# An Antibody on a Helical Face of a Mucispirillum HPt-Domain Protein

The antibody studied here covers a helical face of its target, an HPt domain-containing protein from Mucispirillum. That face is mixed: acidic side chains crowd one part, a nonpolar patch lies beside them, and a few basic residues sit towards the edges. Domains of this family typically pass phosphoryl groups between signalling proteins.

Structures and outcomes alike are computed: each effect is a prediction model's judgement of the interface, and no experiment has confirmed any of them. Residues are numbered sequentially along each chain shown.

Target sequence: MKVDMETLAKSTGISNIEQLKGFVNDFFTICSKDLARIPQVIEKGDNEALIRHSHNIYGAAYRLRLEDIKQAAACLVRAANNMETEKYDKLYDELAEVFTTSSLDYKETA

Starting antibody, heavy and light variable domains: VH: QVQLVQSGAELKKPGSSVKVSCKASGYTSTLKGANWVKQAPGQGLEWIGRIDTRTGKTHYNQDFKDKATLTVDKSTNTAYMELSSLRSEDTAVYYCARWRGYYLFDWGQGTLVTVSS VL: DIQMTQSPSTLSASVGDRVTITCKASENVDDDLSWYQQKPGKAPKLLIYGAIILRTGVPSRFSGSGSGTDFTLTISSLQPDDFATYYCGQSENTEITFGQGTKVEVK

Structure prediction before any mutation:
Amino acid sequence: MKVDMETLAKSTGISNIEQLKGFVNDFFTICSKDLARIPQVIEKGDNEALIRHSHNIYGAAYRLRLEDIKQAAACLVRAANNMETEKYDKLYDELAEVFTTSSLDYKETA
Amino acid sequence: QVQLVQSGAELKKPGSSVKVSCKASGYTSTLKGANWVKQAPGQGLEWIGRIDTRTGKTHYNQDFKDKATLTVDKSTNTAYMELSSLRSEDTAVYYCARWRGYYLFDWGQGTLVTVSS
Amino acid sequence: DIQMTQSPSTLSASVGDRVTITCKASENVDDDLSWYQQKPGKAPKLLIYGAIILRTGVPSRFSGSGSGTDFTLTISSLQPDDFATYYCGQSENTEITFGQGTKVEVK
Repeated sequence: MKVDMETLAKSTGISNIEQLKGFVNDFFTICSKDLARIPQVIEKGDNEALIRHSHNIYGAAYRLRLEDIKQAAACLVRAANNMETEKYDKLYDELAEVFTTSSLDYKETA
Repeated sequence: QVQLVQSGAELKKPGSSVKVSCKASGYTSTLKGANWVKQAPGQGLEWIGRIDTRTGKTHYNQDFKDKATLTVDKSTNTAYMELSSLRSEDTAVYYCARWRGYYLFDWGQGTLVTVSS
Repeated sequence: DIQMTQSPSTLSASVGDRVTITCKASENVDDDLSWYQQKPGKAPKLLIYGAIILRTGVPSRFSGSGSGTDFTLTISSLQPDDFATYYCGQSENTEITFGQGTKVEVK
């Protein structure tokens, strides 16, 4: 997704652009650690950890109105809550794609 | 587990072009991100670029922007790299690799391209 | 471009040795660092991602450490299967860059 500071300022209600940039930077830095853990926890069958890491990304994306990331994370959280293990790899790949492309696009434009 | 199978070795003359394929198997969804890496004989790894197969968006190493063209065929789950205006320094093994959360989790077996007169 | 510098370029070691390979980034890459193993005639194989996370199936004698600019790959007790070339790679920016490689060879 495109991370446009003007659009995010409007949707979040955060008018201080420097502060908003700080929150977006922190989101990508912190949540990239959760994203990195997910392949391992899927392979180990640690469903509790899968829920925790995917929910952390979901909650942070929700608060920052990062809608495409939020939606991809929500799909993985829902699948994990329902124990739909056959969906995990595909839903992770969708989350990882939108997260990484958004992060790199943001860094290019910042 | 995803398996990436590349097209076979190529022997080319200077000035010609080559198109290397990379097909994902054992994974039923569309190949999401394909990266290409060059390894010249006895040398290290050099990233060429990547293509996002969902959007067709490409990112190139500046050193390869006039050398390589990345494409994808979603219907066959196959990524392609075309190298143009081949020169002897293009002689290398070329790998495709699957992008997954910032990391190259799965690699093809490599395709040797030899450029000689 | 972020440059990755590995040290040493070549390392002679014996089975049972503790092996340490370092990778230094020219600028902060947070923990977006990976380690790859490559044997002659074979594709690189991802060992470690996120600086410290072992890929499933990688032996526990391998470990990664570091963040920011300074990273280390450690093999606690070298085995015959570990003689190979090792590369670090970073993906913090749009481009991926690799270290020049470290060849671990029989002493």

The covered surface runs from target Thr29 to Glu43 and from Asp89 to Glu108. In the starting model, the heavy chain handles most of the acidic part. Its Lys32 and Arg54 form salt bridges with target Glu97, while Arg98 and Arg100 pair with Asp93, and Arg100 also reaches Asp89. Heavy-chain Asp52 lies near Glu97, acid facing acid. Heavy-chain Tyr102 rests on target Phe99 and Thr100, and light-chain Ile53 covers Ala36, Arg37 and Gln40.

## 1. Heavy-chain R100Y with light-chain S91T

With both changes in place, the modelled interface deteriorates, and the starting design remains the current lead. Arg100, in the third heavy-chain loop, had paired with target Asp89 and Asp93 and lain against Tyr92. Tyr100 keeps a hydrogen bond to Asp89 and touches Pro39, Tyr92 and Asp93, but it carries no positive charge, which probably matters beside two acids. The antibody also settles differently on the target. Light-chain residue 91 makes no lasting target contact in either form.

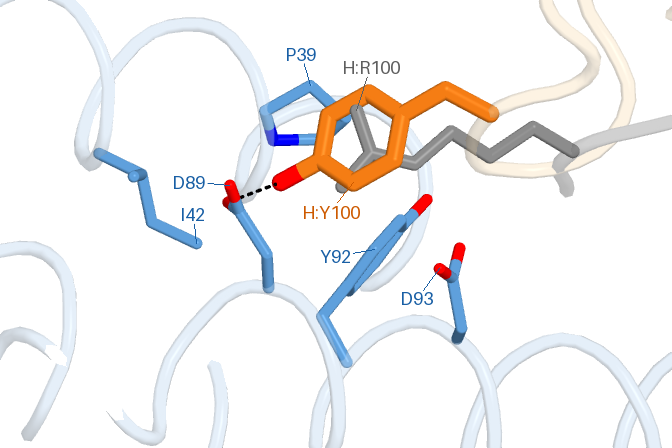
Heavy-chain R100Y near target Pro39, Ile42, Asp89, Tyr92 and Asp93, with the old side chain gray, the new one orange and the target's residues blue. Each close-up shows one of several predicted models, with close polar atoms joined by dashes; the text follows the consensus of the predictions, so the two can differ.

## 2. Light-chain I53E with light-chain L54H

This pair is predicted to diminish binding severely, so the current lead is kept. Both residues sit in the second light-chain loop. Ile53 had covered target Ala36, Arg37 and Gln40, while Leu54 offered its backbone for a hydrogen bond to Gln40. The model finds no dependable placement for the altered antibody, so new contacts cannot be read. One plausible reason is the loss of nonpolar surface where Ile53 met Ala36.

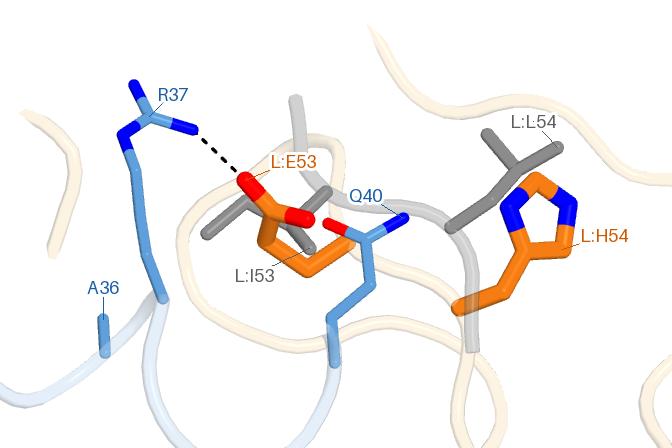
Light-chain I53E and L54H near target Ala36, Arg37 and Gln40.

## 3. Heavy-chain Y103R with light-chain N93T

The modelled interface deteriorates sharply, and the current lead stands. Before the changes, heavy-chain Tyr103 only grazed target Ala36, and light-chain Asn93 only grazed Leu104. Afterwards the antibody has no reliable position on the target. Such slight contacts do not explain so large a loss, and the two changes cannot be separated.

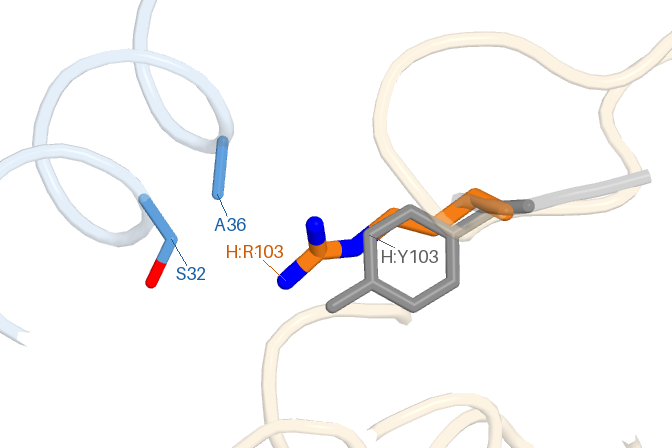
Heavy-chain Y103R near target Ser32 and Ala36.

## 4. Heavy-chain K57H with heavy-chain R100T

Together these changes are predicted to diminish binding by a wide margin; the current lead is unchanged. Lys57, in the second heavy-chain loop, had formed a salt bridge with target Asp105, and Arg100 had bridged Asp89 and Asp93 while resting on Tyr92. No trustworthy arrangement emerges for the variant. Threonine is short and uncharged, so losing the arginine's pairing with two acids is a likely contributor, though K57H may share the blame.

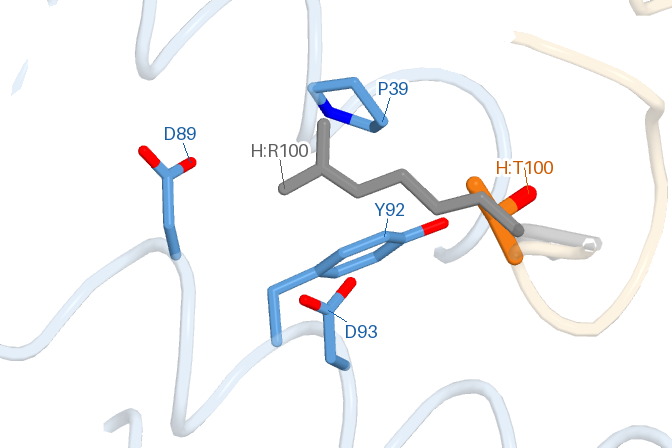
Heavy-chain R100T, laid onto the earlier design's position, near target Pro39, Asp89, Tyr92 and Asp93.

## 5. Heavy-chain D52Y with light-chain D32H

Here the modelled interface improves greatly, and the design carrying both changes becomes the current lead. Heavy-chain Asp52 had sat close to target Glu97, where two negative charges should repel. Tyr52 removes that clash of charge and lies against Glu97 and Thr101 instead. In the first light-chain loop, Asp32 had merely brushed Ser32 of the target, whereas His32 forms a hydrogen bond with it. The gain belongs to the pair, since neither change is modelled alone.

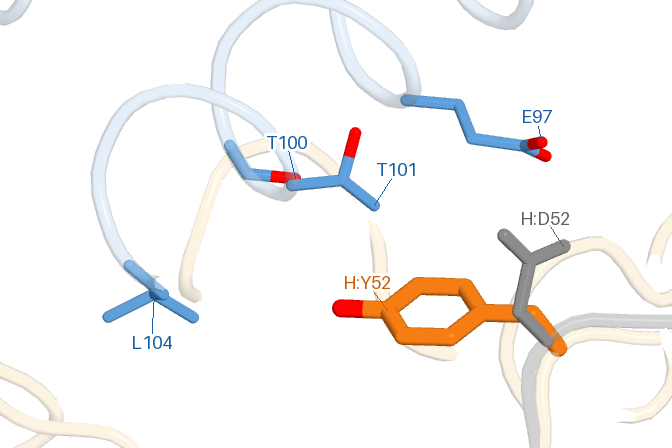
Heavy-chain D52Y near target Glu97, Thr100, Thr101 and Leu104.

## 6. Heavy-chain Y102F with light-chain Y49H

This combination is predicted to boost binding further, and it is carried forward as the current lead. Heavy-chain Tyr102 had touched target Phe99 and Thr100 and hydrogen-bonded to Ser103. Phe102 gives up that hydrogen bond but spreads over Leu35, Phe99, Thr100, Ser103 and Leu104, a largely nonpolar patch that may favour a ring without a hydroxyl. Light-chain Tyr49 had rested on Ala36; His49 still does, and its side chain adds a hydrogen bond to Ala36's backbone. The separate contributions remain unknown.

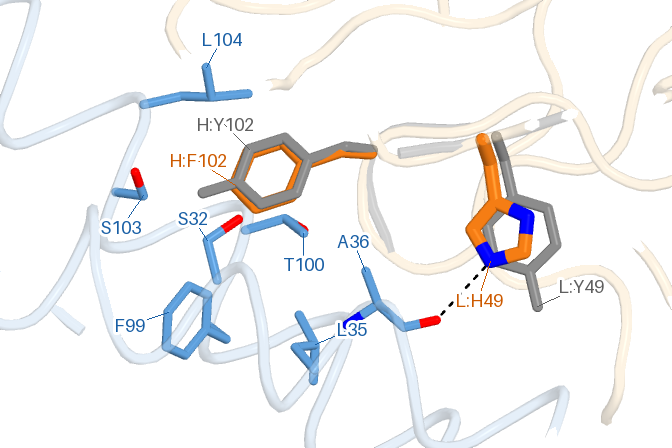
Heavy-chain Y102F and light-chain Y49H near target Ser32, Leu35, Ala36, Phe99, Thr100, Ser103 and Leu104.

## 7. Heavy-chain L31F with light-chain T94Q

The modelled interface deteriorates heavily, and the current lead is retained. Heavy-chain residue 31 has no lasting target contact before or after. Light-chain Thr94 had just touched Leu104 and Glu108; Gln94 lies more firmly against both and hydrogen-bonds to Asp105 and to the backbone of Leu104. Elsewhere, heavy-chain Lys32 loses its salt bridge with Glu97. The contacts gained at position 94 run against the result, which they leave largely unexplained.

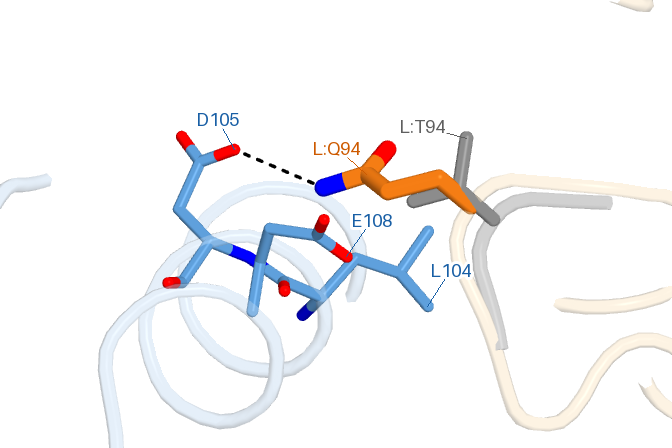
Light-chain T94Q near target Leu104, Asp105 and Glu108.

## 8. Light-chain D31T with light-chain T94Q

Predicted binding drops by a large amount, leaving the current lead in place. In the first light-chain loop, Asp31 had formed a salt bridge with target Lys33, which Thr31 scarcely reaches. Gln94 now rests on Thr100 and Leu104. Heavy-chain Lys32 exchanges its bridge to Glu97 for ones to Asp89 and Asp93, while Arg98 loses Asp93. Losing the opposite charge facing Lys33 may contribute, but T94Q is present too.

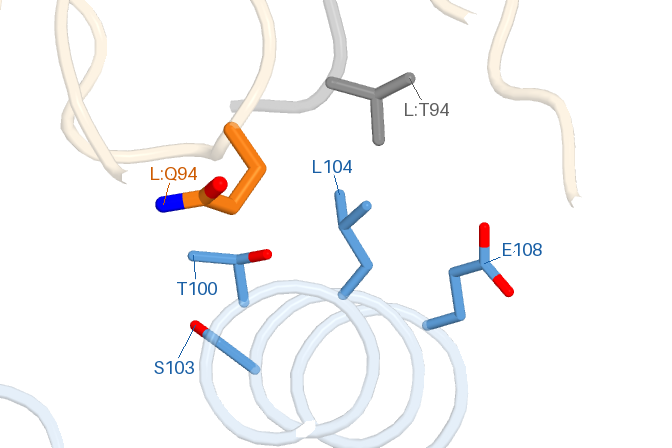
Light-chain T94Q near target Thr100, Ser103, Leu104 and Glu108.

## 9. Heavy-chain K57R with light-chain T94Q

The two changes are predicted to diminish binding strongly, and the current lead holds. In this lead, Lys57 makes no lasting contact. Arg57 gains salt bridges with target Asp105 and Glu108, and Gln94 hydrogen-bonds to the backbone of Thr100. Against that, Lys32 loses its bridge to Glu97, and Phe102 loses Ser103 and Leu104. One possible reading is that the new polar contacts come at the expense of the nonpolar patch.

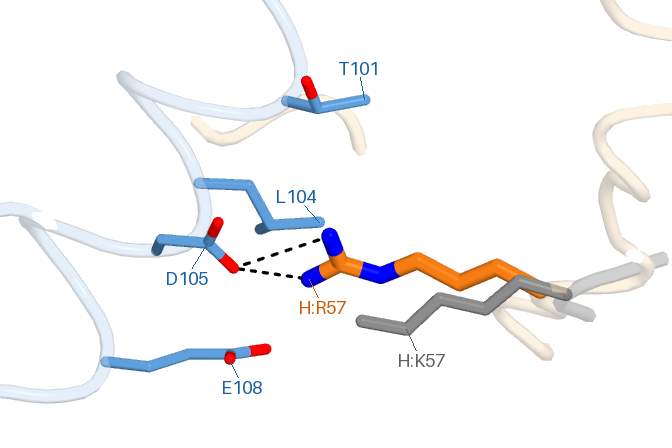
Heavy-chain K57R near target Thr101, Leu104, Asp105 and Glu108.

## 10. Heavy-chain L31F with heavy-chain R54S

The modelled interface is essentially unchanged, so the current lead is not replaced. Residue 31 still finds no lasting partner on the target. In the second heavy-chain loop, Arg54 had formed a salt bridge with target Glu97; Ser54 is shorter and uncharged but hydrogen-bonds to the same residue. Keeping a polar partner for Glu97 may be why the pair is tolerated.

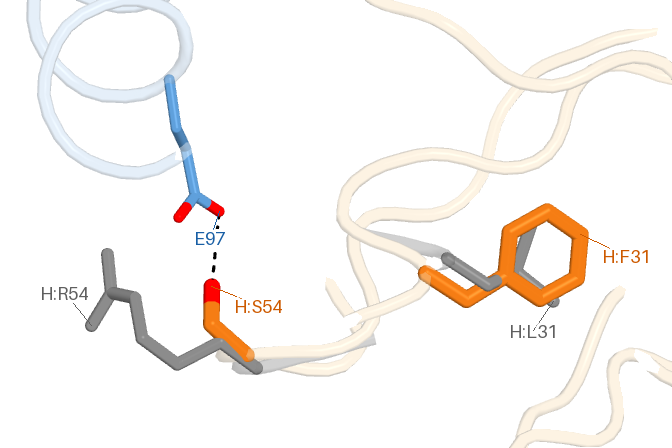
Heavy-chain R54S and L31F near target Glu97.

## 11. Heavy-chain K32Y with heavy-chain F102D

This pairing makes the modelled interface deteriorate drastically; the current lead continues. Lys32, in the first heavy-chain loop, had lain along target Asp93, Glu94 and Glu97 and bridged Glu97. Phe102 had covered the nonpolar patch around Phe99 and Leu104. The variant has no dependable placement. An acid in place of a phenyl ring should suit that patch poorly, although the loss of Lys32's charge could be equally damaging.

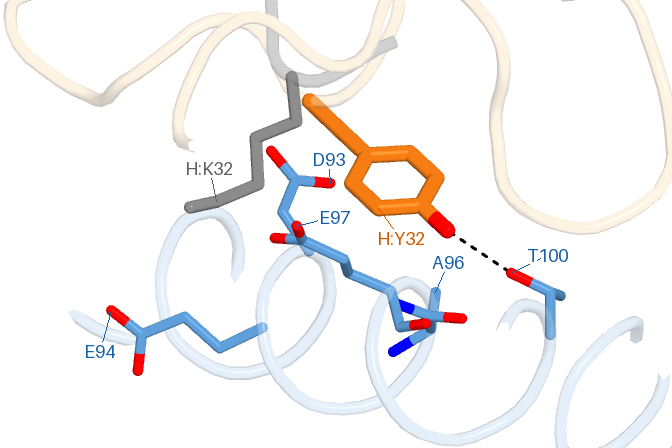
Heavy-chain K32Y near target Asp93, Glu94, Ala96, Glu97 and Thr100.

## 12. Heavy-chain R100F with heavy-chain F102K

Binding is predicted to diminish greatly, and the current lead remains. Arg100 had paired with target Asp89 and Asp93, two residues along the loop from Phe102 on its nonpolar patch. The model cannot place the variant with confidence. The changes put a greasy ring beside acids and a charge beside greasy residues, a mismatch that plausibly explains the loss without showing which half costs more.

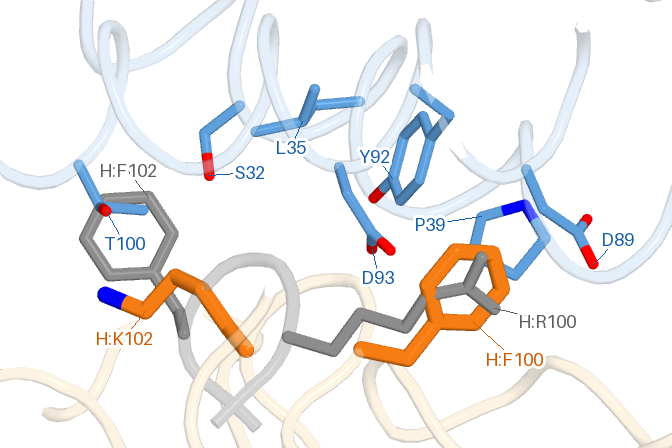
Heavy-chain R100F and F102K near target Ser32, Leu35, Pro39, Asp89, Tyr92, Asp93 and Thr100.

## 13. Heavy-chain W99F with light-chain T56Y

The outcome is level with the current lead, which is therefore kept. Heavy-chain Trp99 had only light contact with target Thr100 and Leu104, and Phe99 lightly touches Thr100. Light-chain Thr56 had hydrogen-bonded to Glu43; Tyr56 loses that bond but lies against Glu43 and Lys44. Lys32's bridge to Glu97 also disappears, while Tyr52 gains contact with Glu97. These gains and losses may roughly cancel.

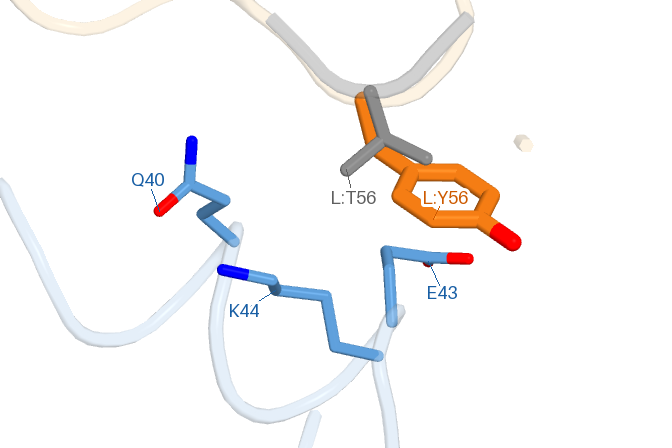
Light-chain T56Y near target Gln40, Glu43 and Lys44.

## 14. Heavy-chain K32L with light-chain T94F

The modelled interface suffers a large deterioration, and the current lead stays. Leu32 still touches target Asp93 and Glu97 but cannot form lysine's salt bridge, a likely handicap among acids. Phe94 gains contact with Thr100, Ser103 and Leu104, just where Phe102 loses Ser103 and Leu104. The antibody's position moves as well, so the two effects cannot be untangled.

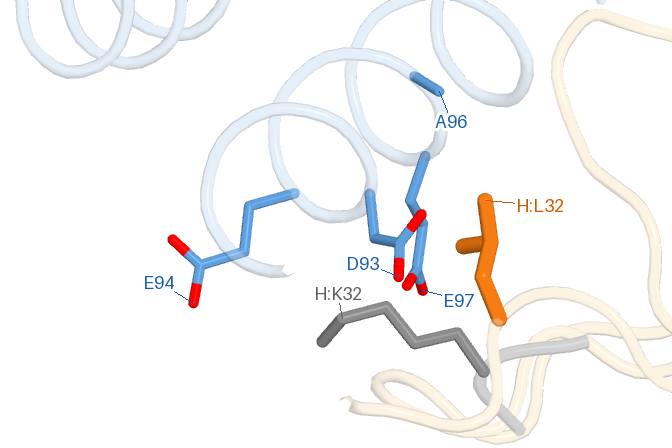
Heavy-chain K32L near target Asp93, Glu94, Ala96 and Glu97.

## 15. Heavy-chain F102M with light-chain N93I

These changes are predicted to weaken binding markedly, and the current lead is not displaced. Met102 touches only target Thr100, where Phe102 had covered five residues. Ile93 gains contact with Thr100, Thr101 and Leu104, yet light-chain Asp31 loses its bridge to Lys33 and Glu92 its backbone hydrogen bond to Lys107. Methionine is nonpolar but lacks an aromatic ring, which may be what this patch favours.

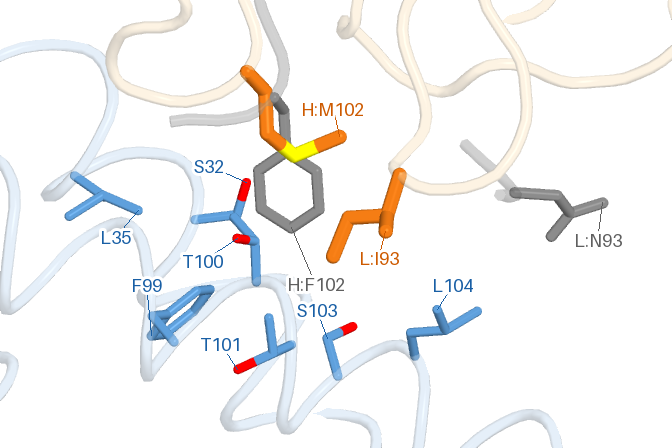
Heavy-chain F102M and light-chain N93I near target Ser32, Leu35, Phe99, Thr100, Thr101, Ser103 and Leu104.

## The best design and what this target wants

The overall best is the design from step 6, carrying heavy-chain D52Y and Y102F with light-chain D32H and Y49H. Its modelled interface is far better than the starting one.

Final antibody, heavy and light variable domains: VH: QVQLVQSGAELKKPGSSVKVSCKASGYTSTLKGANWVKQAPGQGLEWIGRIYTRTGKTHYNQDFKDKATLTVDKSTNTAYMELSSLRSEDTAVYYCARWRGFYLFDWGQGTLVTVSS VL: DIQMTQSPSTLSASVGDRVTITCKASENVDDHLSWYQQKPGKAPKLLIHGAIILRTGVPSRFSGSGSGTDFTLTISSLQPDDFATYYCGQSENTEITFGQGTKVEVK

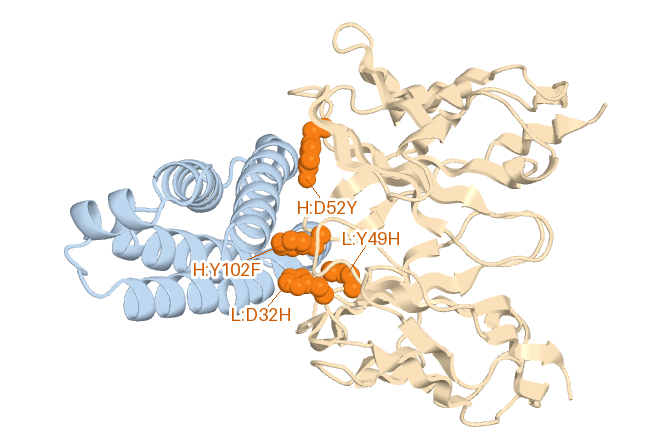
The whole final complex, with the target pale blue, the antibody pale orange and the side chains that differ from the start as orange spheres.

The predictions favor an antibody that matches each part of this face in kind. Against target Asp89 and Asp93, heavy-chain position 100 appears to want arginine: tyrosine, threonine and phenylalanine all accompany losses, though always with a second change. Lysine at heavy-chain 32 looks similarly valuable near Asp93, Glu94 and Glu97, since tyrosine and leucine both appear in much weaker designs. Arg54 seems more replaceable, as serine is tolerated alongside L31F.

Near Glu97 and Thr101, heavy-chain position 52 is better served by tyrosine than by an acid, within a pair that improved together. Over Leu35, Phe99 and Leu104, position 102 favors an aromatic ring, with phenylalanine in the best design; aspartate, lysine and methionine all coincide with large losses.

On the light chain, histidines at 32 and 49 belong to the improved pairs and add hydrogen bonds near Ser32 and Ala36. Ile53 and Leu54 are best left alone, because the one attempt to make both polar fails badly. Asp31 may help by facing Lys33. Thr94 also merits caution: glutamine and phenylalanine there accompany large losses despite gaining contacts. That is perhaps the broadest lesson: extra contacts do not guarantee a better predicted interface, and paired changes leave each residue's own share uncertain.